Designing a minibinder against a Pseudopedobacter PepSY-like protein

The binder covers a patch of helix and adjoining loop on the beta-lactamase-inhibitor-like PepSY-like domain-containing protein from Pseudopedobacter sp. This surface offers a phenylalanine, a tyrosine, several alanines and accessible backbone, with lysines among them.

Target sequence: MKKLILGGLIAIGTMISSSSFAQSIPAMVKASLTKTYPTVKNVHWDKESPNYEAGFKLDGKEMSILMDSKGSILETETAISNKELPASVFSYLKTKFGAAYKISETAFIVKADGTKIYEAEVKGLDYMFDNSGKFIKAQKD

The starting design, a 67-residue minibinder: NERKEMYKRMLEILLAMLIRLQARKEAAEAAGDAEGEAIYTAEIEKIFDLYDRIIELLEEEEERERQ

The binder's first helix lies along target A87, F90, K94 and A99. Its second helix reaches from target N82 and K83 to the loop running from A99 to K102. All structures and binding effects here are computational predictions, with no experimental measurements behind them. Each step tests a substitution against the baseline, meaning the best design so far.

Step 1. Y to L at position 51 makes the design much less likely to bind, by the model. On the second helix, Y51 hydrogen bonds to the backbone of target A99 and Y101, whereas the leucine variant has no reliable placement. Leucine is shorter and lacks a hydroxyl, so it probably removes an anchor to the loop.

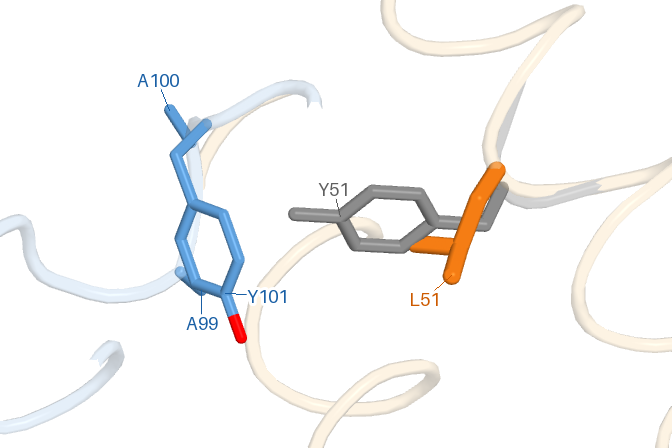
Y to L at position 51, laid onto the baseline pose, with the old side chain gray, the new one orange and target A99, A100 and Y101 blue. These views use one predicted model apiece and draw its polar contacts as dashes; some don't hold up in repeat predictions, and the text doesn't count them.

Step 2. A to P at position 23 is predicted to be very damaging. A23 only grazes target A87, yet with proline the model cannot settle on a complex. Proline lacks the backbone NH needed for helical hydrogen bonding and likely distorts the first helix.

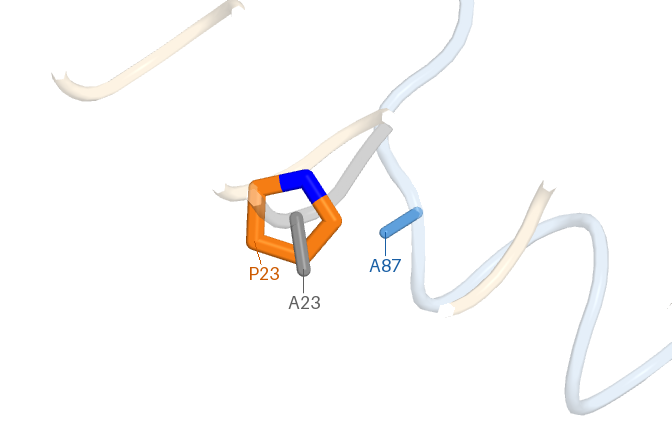
A to P at position 23, beside target A87.

Step 3. F to G at position 48 is disfavored by the calculation. From the second helix, F48 rests against target N82, K83 and F90, and with glycine the binding arrangement becomes uncertain. Both lost packing and a more flexible helix may contribute.

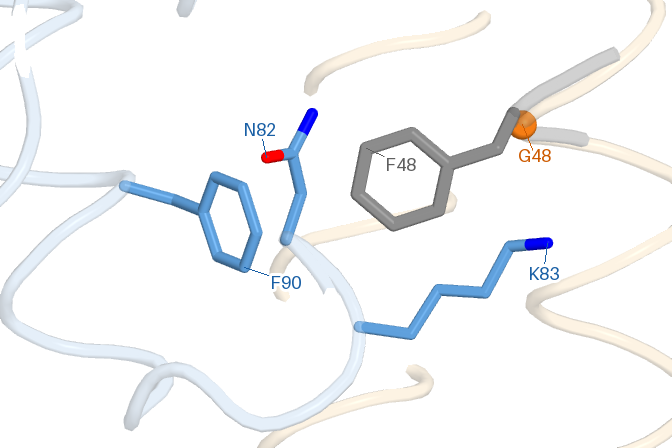
F to G at position 48, with target N82, K83 and F90.

Step 4. With Q to W at position 22, the design is predicted to bind far more weakly. Q22, on the first helix, hydrogen bonds to the backbone of target K83 and lies against A87 and F90. The variant yields no convincing complex, perhaps because a broad, rigid indole cannot fit there.

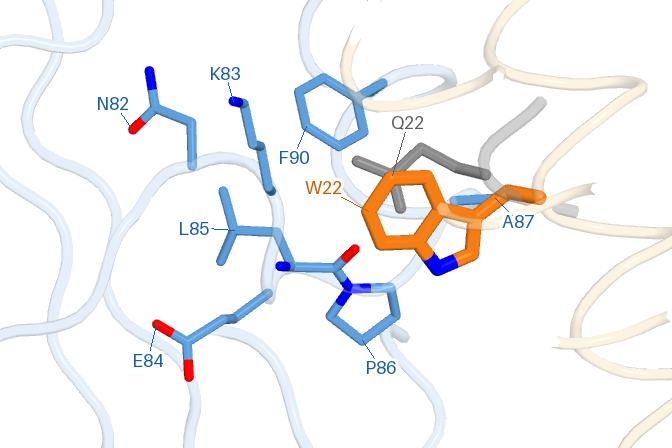
Q to W at position 22, near target K83, A87 and F90.

Step 5. The calculation strongly disfavors L to H at position 11. L11, on the first helix, covers target A99 and A100, while the histidine variant cannot be placed with confidence. Two alanine methyl groups are plausibly poor partners for a polar ring.

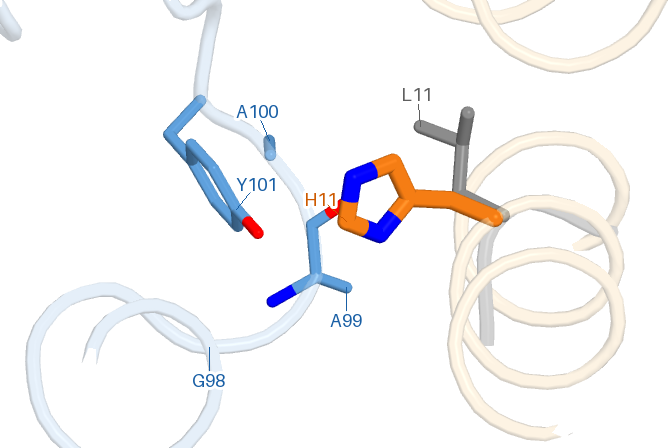
L to H at position 11, facing target G98 through Y101.

Step 6. L to I at position 11 gives a design predicted to bind more weakly. Isoleucine still meets target A99 and A100, but binder I55 loses its contact with target K102. Branching close to the backbone may shift how the helices sit on the loop.

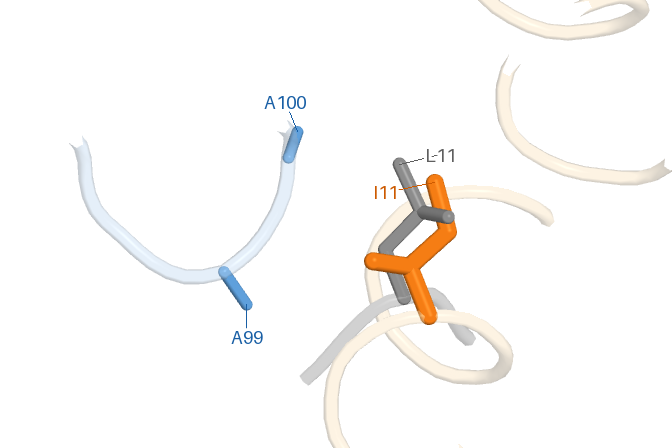
L to I at position 11, with target A99 and A100.

Step 7. N to S at position 1 is predicted to be tolerated, with little change. Neither residue keeps a contact with the target from this terminal loop, which probably explains the indifference. The starting design remains the baseline.

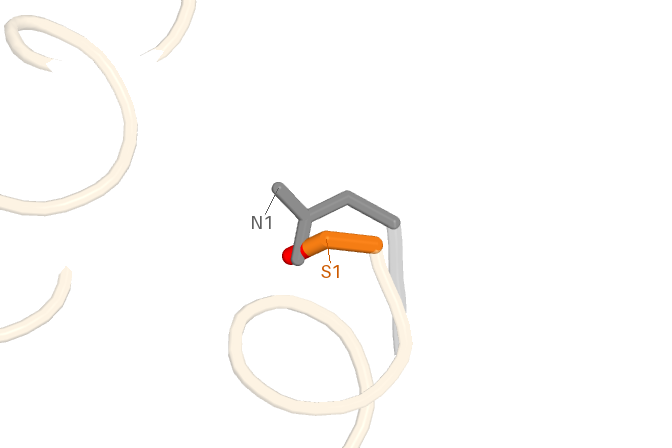
N to S at position 1, with no target residue close enough to draw.

Step 8. I to Y at position 55 is predicted to be advantageous. Like isoleucine, tyrosine reaches from the second helix to target A100, Y101 and K102, and binder D52 now gains a salt bridge to K102. The ring may offer a broader packing face and help position that lysine. Y55 enters the baseline.

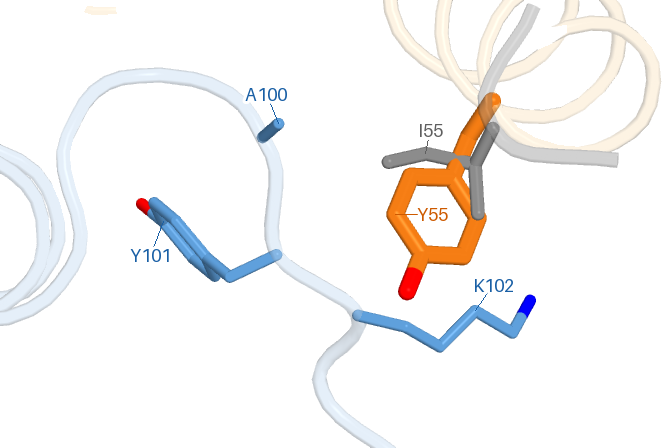
I to Y at position 55, against target A100, Y101 and K102.

Step 9. E to A at position 12 leaves the design about as likely to bind, by the model. In the baseline, E12 on the first helix leans on target A99. Alanine scarcely reaches it, and binder L11 also loses its A99 contact. These contacts appear dispensable here, but the baseline keeps E12.

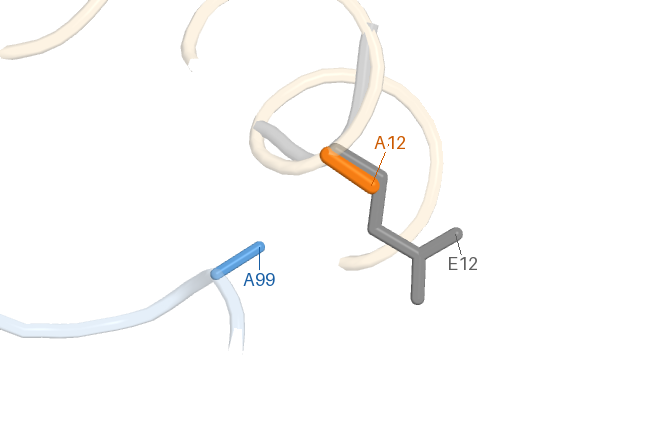
E to A at position 12, beside target A99.

Step 10. E to D at position 26 is strongly disfavored by the calculation. E26, on the first helix, touches target P86 and hydrogen bonds to the backbone of A87. With aspartate, no dependable complex emerges. The charge is unchanged, so the likely problem is reach, as the side chain is one methylene shorter.

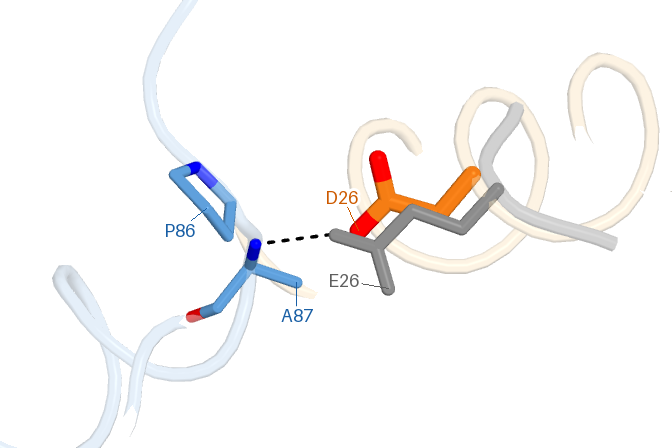
E to D at position 26, near target P86 and A87.

Step 11. L to S at position 15 is predicted to be damaging. L15 projects from the first helix among target F90, K94, A99 and Y101, of which serine retains only K94. Binder E12 gains a salt bridge to target K94 and binder K25 a hydrogen bond to the backbone of target K83, while binder E45 stops packing against K83. The polar gains apparently cannot replace the lost nonpolar packing.

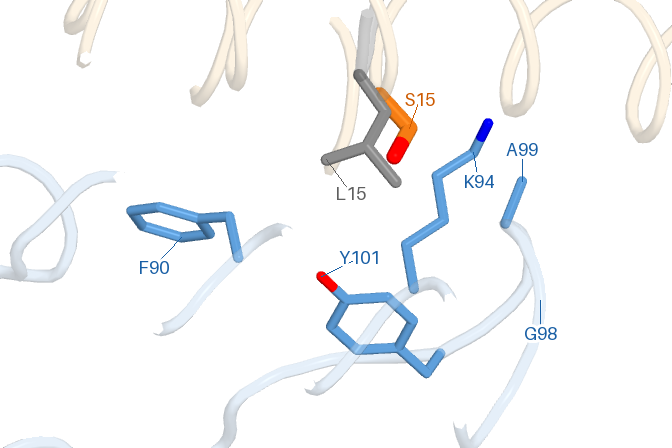
L to S at position 15, among target F90, K94, A99 and Y101.

Step 12. After L to W at position 15, the design is much less likely to bind, by the model. Leucine's fit among target F90, K94, A99 and Y101 gives way to an uncertain placement of the binder. Tryptophan is hydrophobic too, but presumably too large for this space.

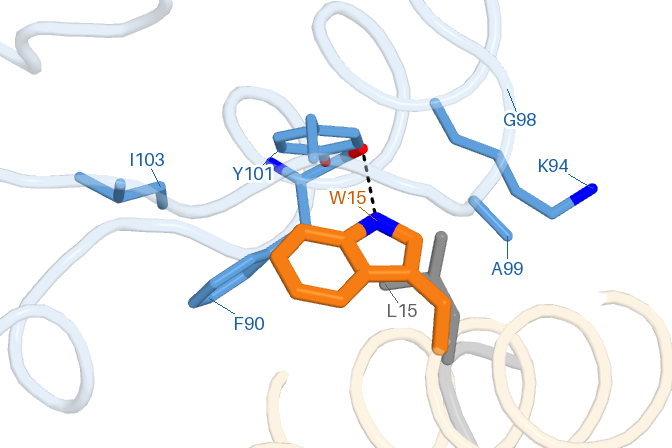
L to W at position 15, with target F90, K94, A99, Y101 and I103.

Step 13. Q to R at position 22 is predicted to be roughly neutral. Arginine preserves the packing with target A87 and F90 and the backbone hydrogen bond to K83, and adds one to the backbone of L85. Meanwhile, binder D52 loses its salt bridge to target K102. Gain and loss may cancel, and the substitution is not carried forward.

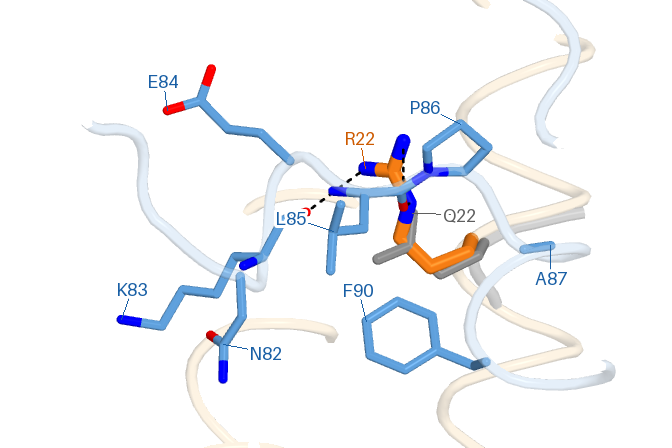
Q to R at position 22, near target K83, L85, A87 and F90.

Step 14. L to D at position 11 is predicted to be severely damaging. Where leucine covers target A99 and A100, aspartate leaves the model without a trustworthy complex. A carboxylate here would probably have to shed water with no charged partner in return.

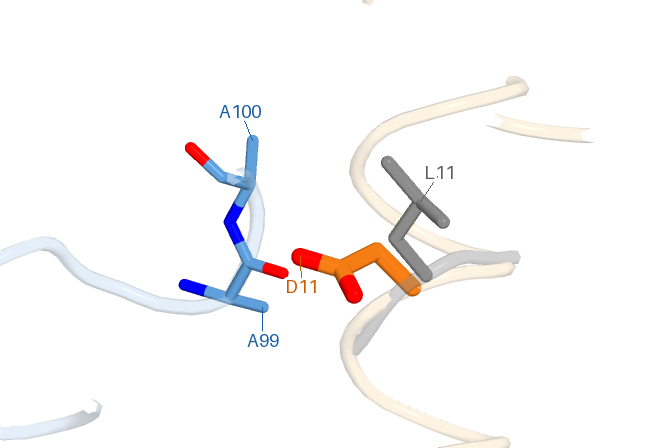
L to D at position 11, laid onto the baseline pose beside target A99 and A100.

Step 15. The calculation disfavors Y to R at position 55. Arginine keeps tyrosine's contact with target K102 but gives up A100 and Y101, and the salt bridge from binder D52 to K102 disappears. Its positive charge also sits near that lysine, so repulsion likely compounds the lost packing.

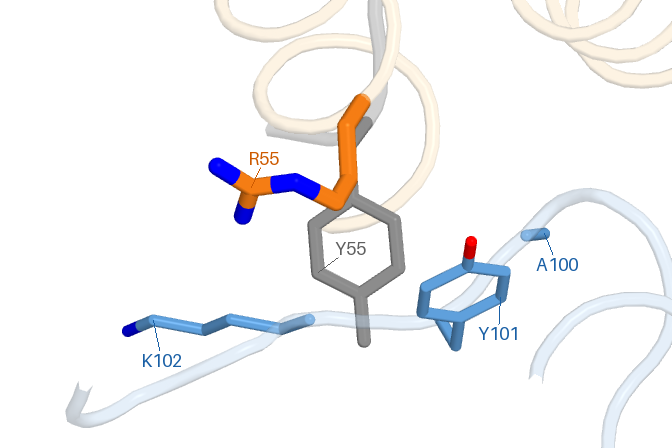
Y to R at position 55, with target A100, Y101 and K102.

Step 16. With L to V at position 15, the design is predicted to bind more weakly. Valine reaches target K94 and A99 but misses F90 and Y101, both of which leucine touches. Together with serine and tryptophan, this suggests that the site selects for size as well as nonpolar character.

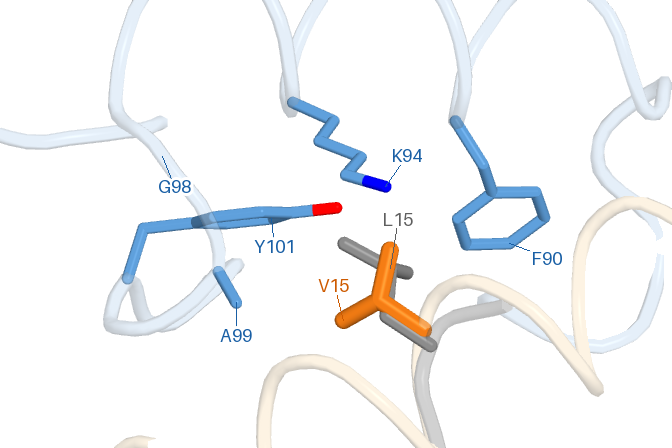
L to V at position 15, among target F90, K94, A99 and Y101.

Step 17. Q to L at position 22 gives a design predicted to bind much more tightly. Leucine forfeits the hydrogen bond to the backbone of target K83 and keeps the packing against A87 and F90. No new contact explains the gain, but leucine may suit these nonpolar partners better and cost less to bury than an amide. L22 joins Y55 in the baseline.

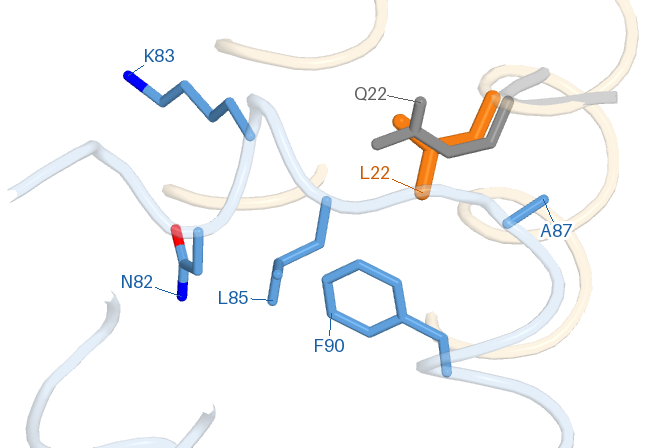
Q to L at position 22, near target K83, A87 and F90.

Step 18. E to D at position 56 is neither favored nor disfavored by the calculation. E56, on the second helix, has no lasting target contact, and aspartate merely brushes target K102. Unlike at position 26, shortening the acid puts no interface hydrogen bond at risk. The baseline retains E56.

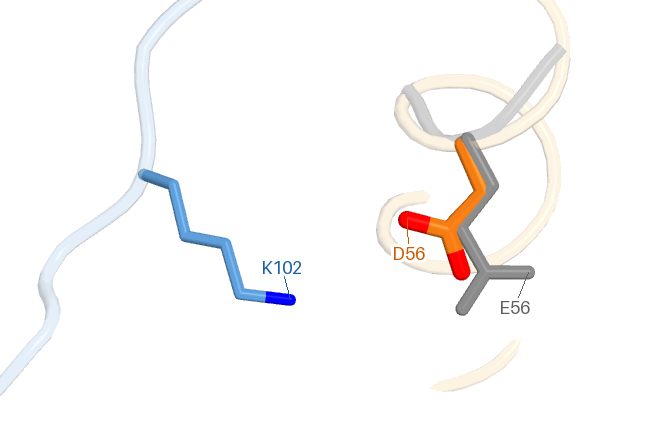
E to D at position 56, beside target K102.

Step 19. F to W at position 48 is predicted to be highly damaging. Tryptophan maintains the contacts with target N82, K83 and F90 and adds a hydrogen bond to N82, but binder L18 loses its contact with F90. The larger ring may crowd its neighbors, though the contacts do not fully explain so large a penalty. F48 stays.

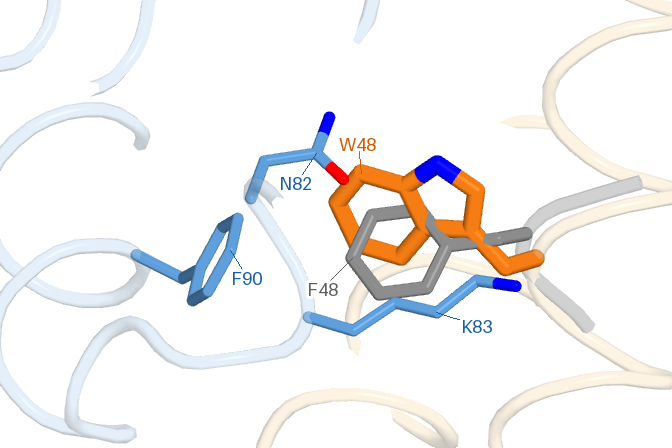
F to W at position 48, with target N82, K83 and F90.

The best design combines I to Y at position 55 with Q to L at position 22. It has a confidently modelled interface and is predicted to bind much more tightly than the starting design.

Final sequence: NERKEMYKRMLEILLAMLIRLLARKEAAEAAGDAEGEAIYTAEIEKIFDLYDRIYELLEEEEERERQ

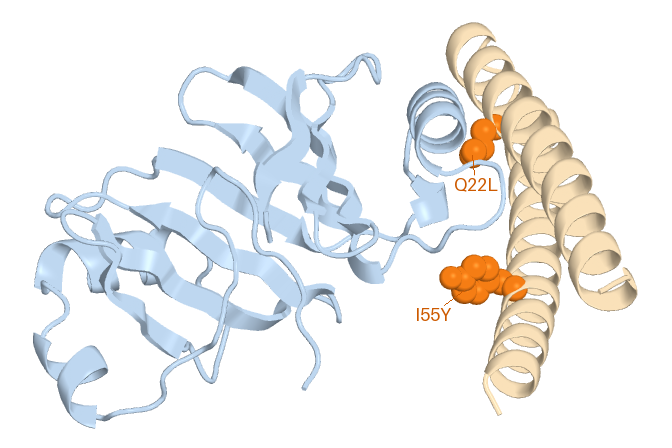
The final complex, with the target pale blue, the binder pale orange and the substituted side chains L22 and Y55 as orange spheres.

For this target, the predictions favor closely fitted nonpolar side chains around F90, supplied by binder L15, L18, I19, L22 and F48, although positions 18 and 19 are untested. Among the residues tried, leucine does best at 15 and 22, and phenylalanine at 48. Along the target's A99 to K102 loop, they favor leucine at binder position 11 and tyrosine at 55. They also favor keeping two polar groups that reach target backbone: binder E26 to A87, and binder Y51 to A99 and Y101.

The calculations argue against tryptophan at binder positions 15, 22 and 48, smaller side chains at 15, 26, 48 and 51, and proline at 23. They likewise disfavor histidine, aspartate or even isoleucine at 11, and arginine at 55 beside target K102. In these models, an extra hydrogen bond is no guarantee of improvement, and the side chain's size and shape must also suit the surface it meets.